The starting design is a 72-residue minibinder set against a DUF3263 domain-containing protein from Mycolicibacterium. All structures and effects described here are computed predictions, judged at the binding interface, and none has been measured.

Target sequence: MRLDWYDREILTFVLDRTPRSEPPNEESFSRFGIAPHRVMRRFDAVVDVFTTHQFALEESDLNLVQRAAEFHQRV

Starting binder: QNIYYYIPDYLKLFKKNKMNTLSLEVFVKEVFSEIDSSERLKVLKFIEKEAKEEGLSNSNIEVIRRLIKEVQ

Predicted structure:
Amino acid sequence: MRLDWYDREILTFVLDRTPRSEPPNEESFSRFGIAPHRVMRRFDAVVDVFTTHQFALEESDLNLVQRAAEFHQRV
Amino acid sequence: QNIYYYIPDYLKLFKKNKMNTLSLEVFVKEVFSEIDSSERLKVLKFIEKEAKEEGLSNSNIEVIRRLIKEVQ
Repeated sequence: MRLDWYDREILTFVLDRTPRSEPPNEESFSRFGIAPHRVMRRFDAVVDVFTTHQFALEESDLNLVQRAAEFHQRV
Repeated sequence: QNIYYYIPDYLKLFKKNKMNTLSLEVFVKEVFSEIDSSERLKVLKFIEKEAKEEGLSNSNIEVIRRLIKEVQ
């Protein structure tokens, strides 16, 4: 099983950034046509669906989701 | 309401790129994080309407209908 390209792009976009801050407004709109807060809501939703359901993701997508889950645990 | 603009735009993207049904479930979860739980049924019915108008497959419409049943 693989992530859809859109969800992979969302995860990659957030994870490749300097940590701790929302993506810039211009970059979020140029890449996805949506505001940064919506990018972050999608990121959180992808993490929730794929970590909860334990799907047999291919290794590269599993590693990506695992990295996203670690990022998501900011308290 | 910004969510009512976002929903049609996303469904258009979903259809154009032939996205999988798990992406639709992710989308609904994303939308639910923005709205009060009392609004979930209303918003789901709007998603169903827009998905039919956009011409999403019967399997995608059935996913939305299942989620409607779960909220009721």

The binder meets the target with its first two helices and the loop between them. On helix 1, binder Y6 rests against target I34 and R38, Y10 hydrogen bonds to target R42, and L13 and N17 touch target Y6 and W5, respectively. In the loop, M19 and N20 sit beside target D4.

On helix 2, binder L22 and V26 cover a nonpolar patch that includes target M1, A45, V46, V49 and F50, while S23 hydrogen bonds to target D7. Farther along, binder E30, S33 and E34 face target R38, R41 and R42.

## Step 1: position 30

The binder mutation E30->K gives a large predicted loss. The original glutamate lies against target R41 and R42 and forms a salt bridge with R42, whereas the lysine variant cannot be placed reliably. Reversing the charge probably turns attraction to these arginines into repulsion.

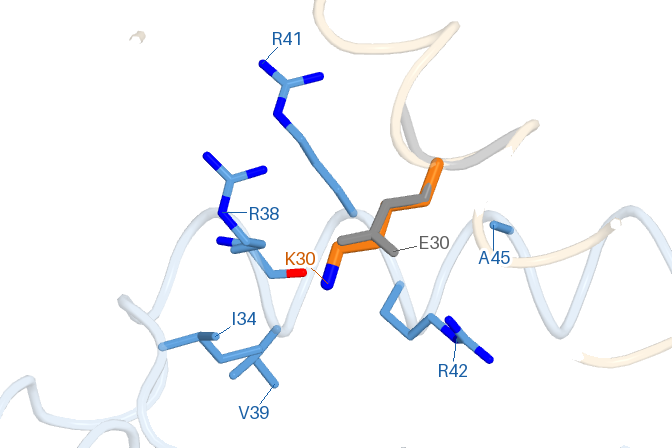
E30->K is overlaid on the earlier pose near target R38, R41 and R42, with the old side chain gray, the new one orange and target residues blue. These views use one predicted model apiece and draw its polar contacts as dashes; the text counts only contacts that most of the models share.

## Step 2: positions 30 and 34

With E30->Y and E34->I together, predicted affinity is much lower, and the binding pose is uncertain. The pair removes the carboxylates that bridge to target R42 and R38. Uncharged, largely nonpolar side chains seem poor partners for this basic surface, though the two effects cannot be separated.

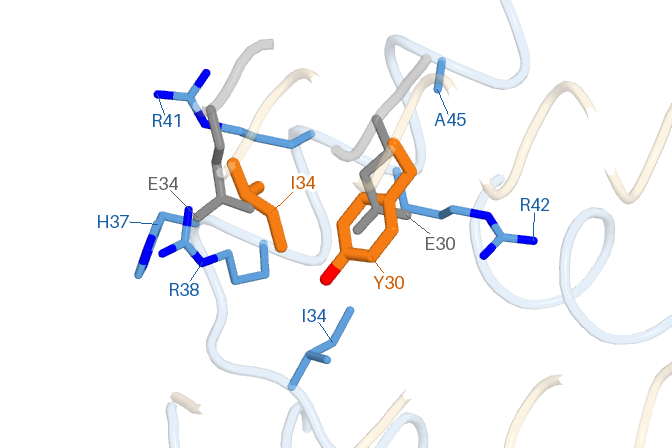
E30->Y and E34->I are shown with target H37, R38, R41 and R42.

## Step 3: positions 20, 30 and 34

Combining N20->V, E30->V and E34->R is computed to be strongly unfavorable. No dependable pose emerges. Both glutamates are again gone, and one gives way to a positive charge facing target R38 and R41. That is a plausible cause, but the loop also loses a polar side chain beside target D4.

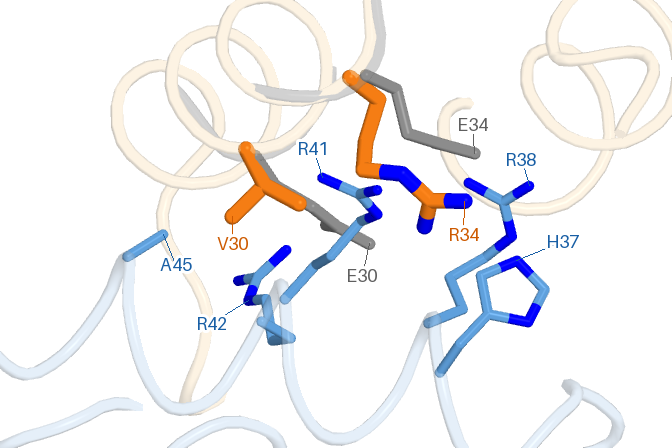
E30->V and E34->R are overlaid on the earlier pose near target R38, R41 and R42.

## Step 4: positions 10, 19 and 34

Y10->F, M19->Y and E34->N bring a large predicted loss, with no trustworthy placement on the target. Phenylalanine lacks the hydroxyl available for hydrogen bonding to target R42, and asparagine cannot keep the salt bridge to R38. Tyrosine adds bulk where methionine touches target D4 and Y6. Any of these could contribute.

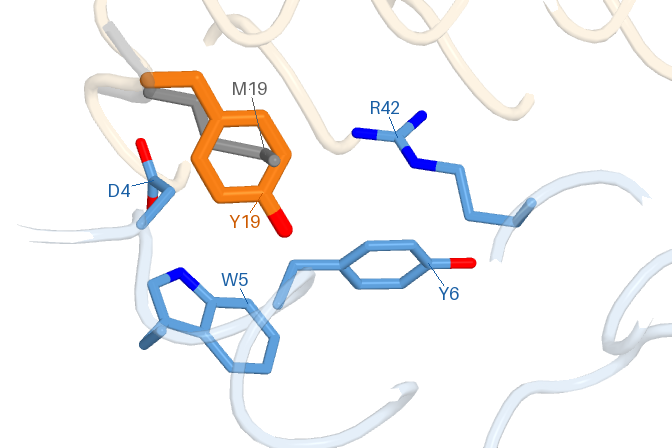
M19->Y is overlaid on the earlier pose beside target D4, W5 and Y6.

## Step 5: position 10

Predicted affinity is far lower for Y10->E. The tyrosine lies along target R42 and hydrogen bonds to it, while the glutamate forms salt bridges with R38 and R42. Other contacts shift too: binder E30 gains target R38, binder E34 trades its R38 bridge for R41, and binder L13 loses target Y6.

The new charge pairs look attractive and do not explain the result. The ring may provide packing that a carboxylate cannot replace.

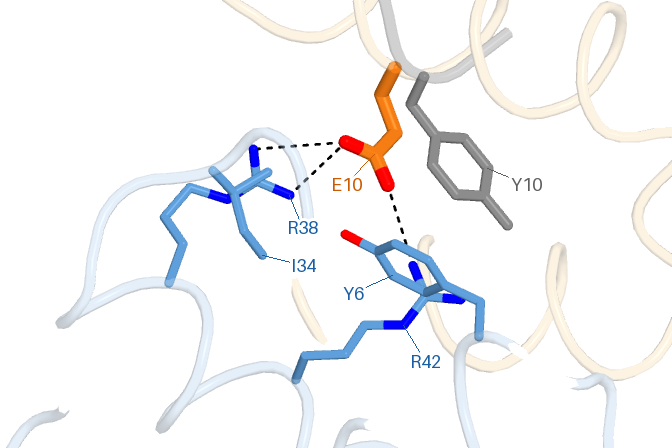
Y10->E is shown with target Y6, I34, R38 and R42.

## Step 6: position 33

S33->D leaves predicted affinity about the same. The serine's hydrogen bonds to target R41 disappear, and the aspartate sits near the like charge of target D48. Binder E34 meanwhile gains a salt bridge to R41, which may offset those costs. The working design is still the starting sequence.

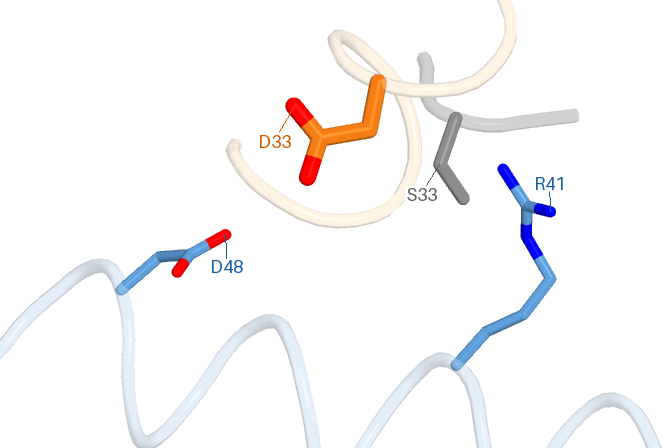
S33->D is shown with target R41 and D48.

## Step 7: position 17

N17->V is computed to be unfavorable. Both side chains touch target W5, and the variant even adds a salt bridge between binder E34 and target R41, so the contacts offer no clear explanation. A polar group may suit this spot better than a short, branched hydrocarbon.

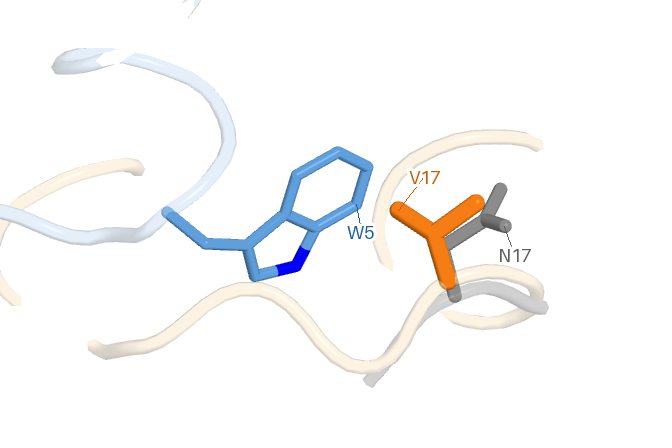
N17->V is shown beside target W5, with the old binder overlaid on the new pose.

## Step 8: positions 3, 13 and 23

A large predicted loss follows I3->Q, L13->W and S23->N, and the complex is no longer modelled with confidence. Binder I3 only grazes target R38, but L13 rests against target Y6 and S23 hydrogen bonds to target D7 and R42. Enlarging the latter two could crowd the interface, although no single mutation can be blamed.

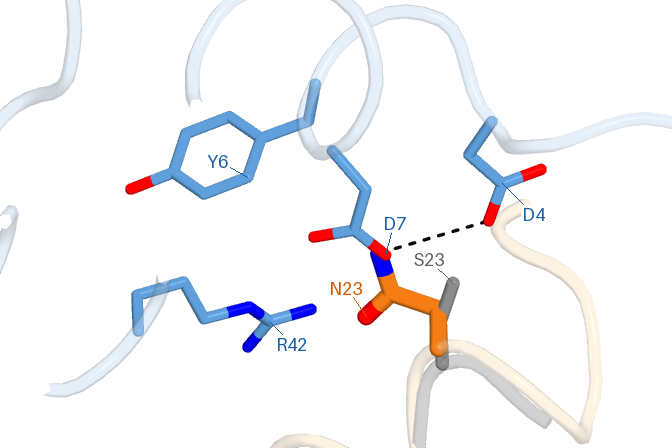
S23->N is shown among target D4, Y6, D7 and R42.

## Step 9: positions 17 and 19

N17->Q with M19->F yields a predicted gain. Glutamine keeps the contact with target W5 and adds a hydrogen bond to it. Phenylalanine retains methionine's contacts with target D4 and Y6 and also reaches W5. Elsewhere, binder S23 gains a hydrogen bond to target D4, and V26 reaches target F50.

A longer amide and an aromatic ring appear to fit the target's aromatic pair well, though their shares of the gain are unknown. Both mutations enter the working design.

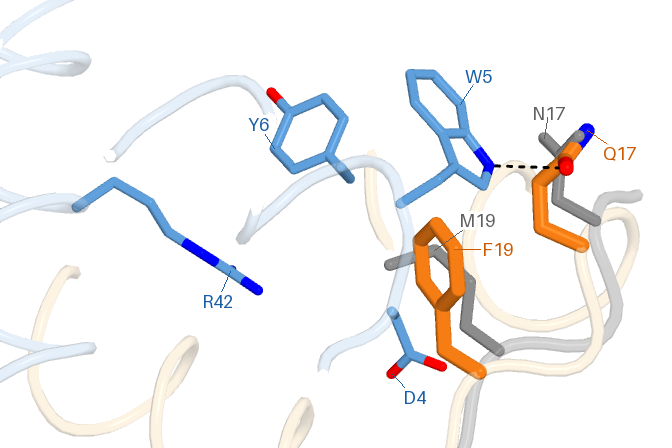
N17->Q and M19->F are shown with target D4, W5 and Y6.

## Step 10: position 29

Predicted affinity is essentially unchanged by K29->L. Lysine lies across target A45, D48 and V49, and leucine only brushes them. Loosening these contacts costs little, which suggests a secondary role for this position. The working design keeps its lysine.

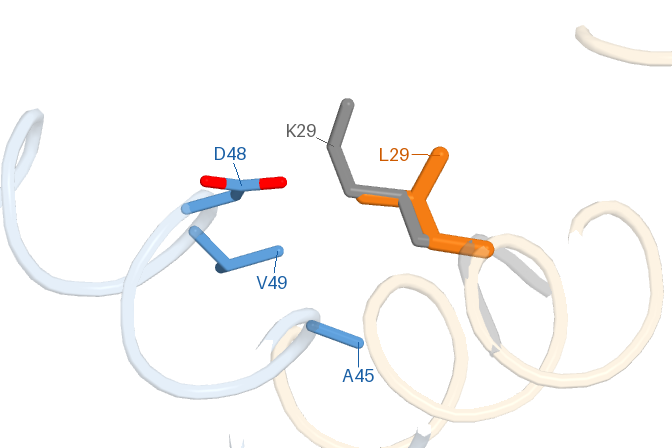
K29->L is shown with target A45, D48 and V49.

## Step 11: positions 22, 25 and 34

The set L22->H, E25->D and E34->S is computed to be highly unfavorable and leaves the pose unresolved. Histidine brings polarity to where leucine meets target M1, F50 and H53, and serine gives up the salt bridge to target R38. Either seems a likelier cause than shortening binder E25, which has only a faint contact with target V49.

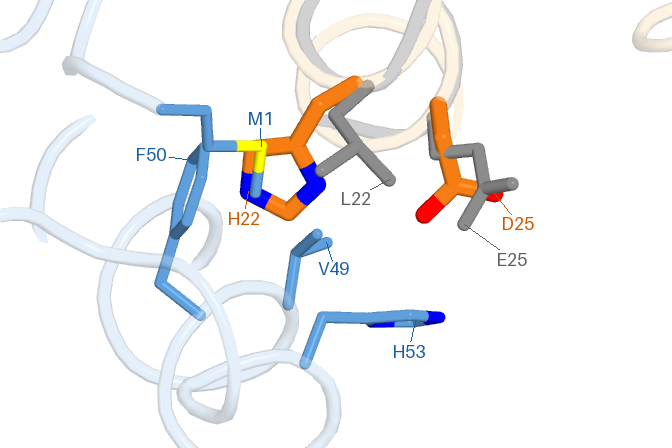
L22->H and E25->D are overlaid on the earlier pose near target M1, V49, F50 and H53.

## Step 12: position 27

F27->R on its own produces a large predicted loss. The phenylalanine has little contact with the target, just skimming R42, yet the variant has no reliable pose. The ring may support the binder's own fold, or the new positive charge may repel R42. The contacts cannot decide between these.

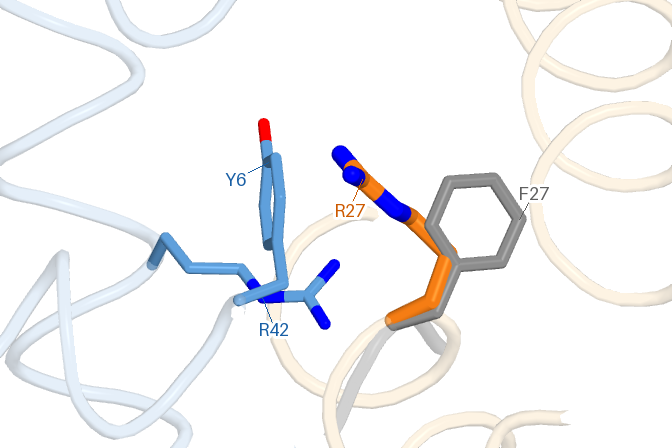
F27->R is shown with target Y6 and R42.

## Step 13: positions 6, 10 and 19

Predicted affinity is much lower with binder mutations Y6->M, Y10->M and F19->D, and the placement becomes doubtful. Three rings go at once: one against target I34 and R38, one against R42, and one against D4, W5 and Y6. Lost packing probably matters, and the new aspartate may also repel target D4.

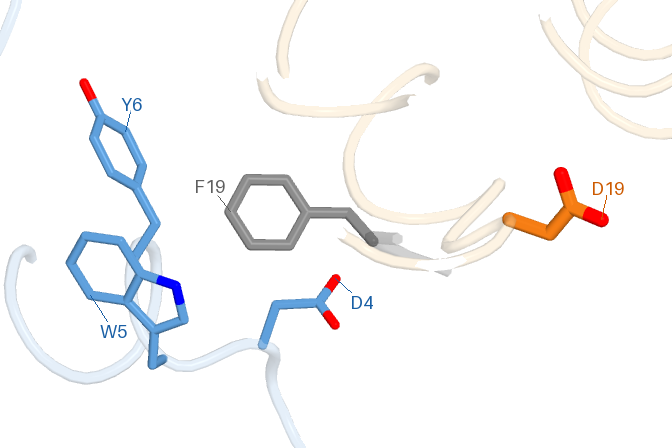
F19->D is overlaid on the earlier pose beside target D4, W5 and Y6.

## Step 14: positions 20, 34 and 40

N20->S, E34->D and R40->K are together computed to be favorable. Serine preserves asparagine's backbone and side-chain hydrogen bonds to target D4. Aspartate bridges to both target R38 and R41, where the glutamate bridged only to R38, and binder E30 gains a bridge to R38. Position 40, on binder helix 3, makes no lasting target contact with either residue.

The fuller charge network is a plausible source of the gain, but no variant isolates it. All three mutations are carried forward.

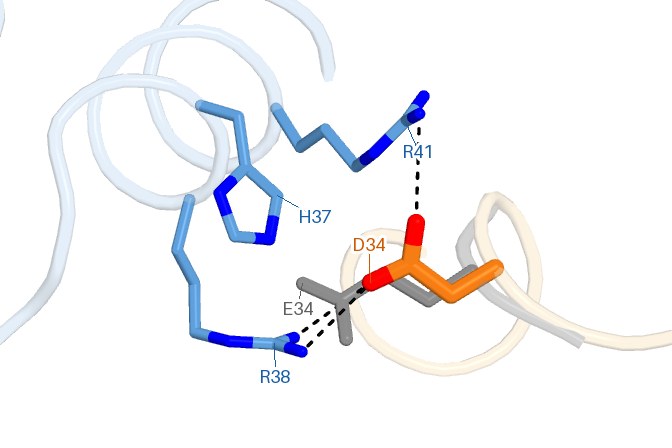
E34->D is shown with target H37, R38 and R41.

## Step 15: positions 30 and 33

Pairing E30->Q with S33->T results in a predicted loss. Glutamine still lies against target R41 and R42 but loses the salt bridge and contact with R38. Threonine touches R41 more fully than serine does. Since glutamine nearly matches glutamate in shape, the missing charge is the likelier cause, though threonine's part is untested.

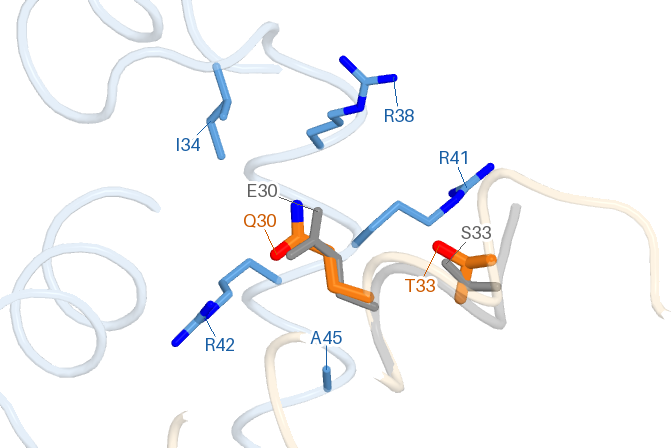
E30->Q and S33->T are shown with target R38, R41 and R42.

## Step 16: position 23

For S23->E, predicted affinity is lower. Serine hydrogen bonds to target D4 and D7, whereas glutamate puts a negative charge next to both. It does bridge to target R42, but that arginine loses its hydrogen bond with binder Y10 and its contact with V26. Repulsion and disturbed neighbors appear to outweigh the new pairing.

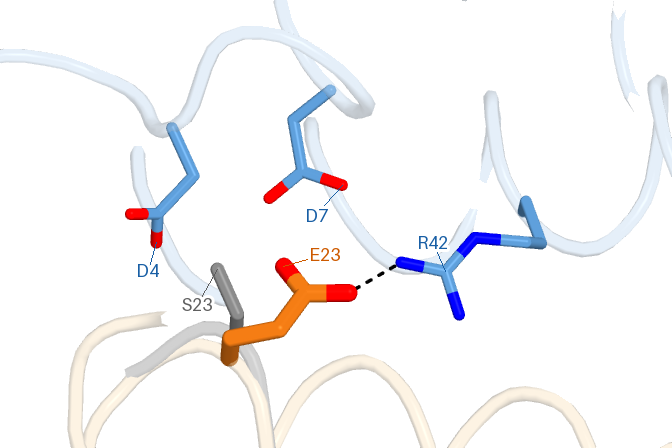
S23->E is shown with target D4, D7 and R42.

## Step 17: position 13

L13->F gives a predicted gain. Leucine touches only target Y6, while phenylalanine reaches both W5 and Y6, and binder Q1 picks up a hydrogen bond to target R38. The broader ring likely covers the aromatic pair more completely. The working design now includes F13.

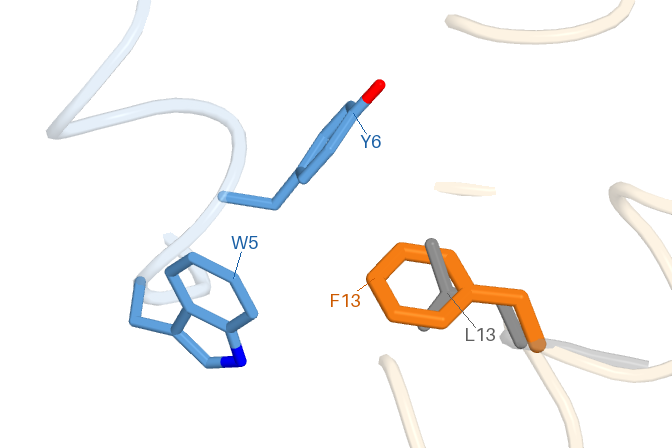
L13->F is shown with target W5 and Y6.

## Step 18: positions 19, 26 and 30

F19->Y, V26->F and E30->K are computed to be strongly unfavorable, and no convincing pose is found. The charge reversal, already costly alone in step 1, removes salt bridges to target R38 and R42. Phenylalanine may also overfill the space valine occupies among target R42, A45, V46, V49 and F50. The effect of the added hydroxyl at position 19 is unknown.

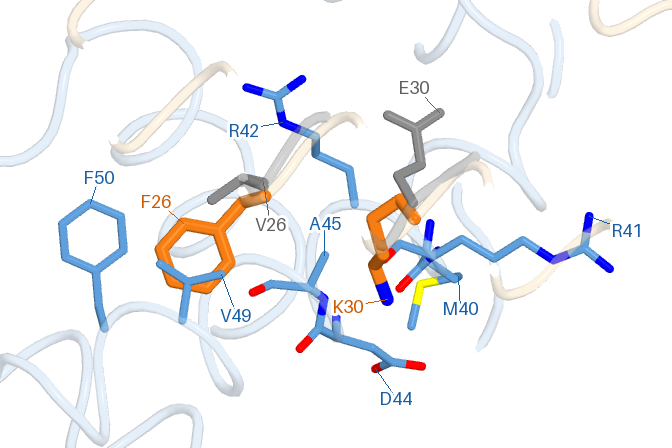
V26->F and E30->K are overlaid on the earlier pose near target R41, R42, A45, V49 and F50.

## The final design

The best design is the one from step 17, carrying L13->F, N17->Q, M19->F, N20->S, E34->D and R40->K. Its predicted affinity is much higher than that of the start, and its interface is modelled with confidence.

Final binder: QNIYYYIPDYLKFFKKQKFSTLSLEVFVKEVFSDIDSSEKLKVLKFIEKEAKEEGLSNSNIEVIRRLIKEVQ

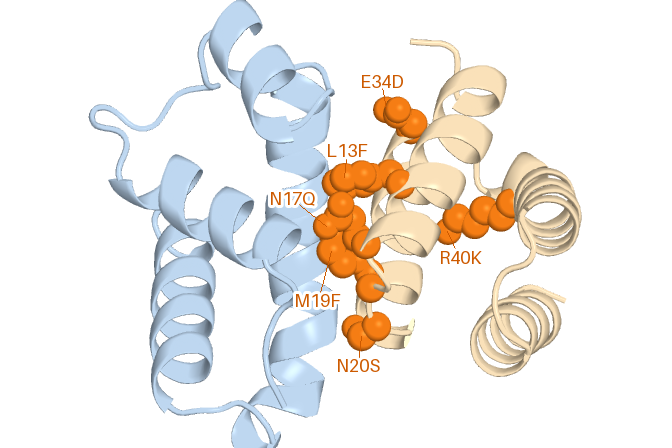
The final complex shows the target in pale blue and the binder in pale orange, with side chains that differ from the start as orange spheres.

## What the target asks of a binder

At target R38, R41 and R42, the predictions favor acidic partners on binder helix 2: glutamate at 30 and a carboxylate at 34, aspartate in the best design. Every variant that removes either charge has lower predicted affinity, although only E30->K is tested alone. Acid is not favored everywhere near these arginines, as binder position 10 does much better with tyrosine than glutamate.

Around target W5 and Y6, the predictions favor phenylalanine at binder 13, along with the pairing of glutamine at 17 and phenylalanine at 19. Target D4 and D7 are met by small, neutral hydrogen bonders, the serines at binder 20 and 23. Binder L22 and V26 supply aliphatic cover for the patch around target F50, though changes there are tested only in combination. Binder positions 29 and 33 each tolerate a substitution without benefit.

The predictions argue against positive charge at binder 30, arginine in place of F27, glutamate at 10 or 23, and valine at 17. A new salt bridge is best judged together with the packing and hydrogen bonds it displaces.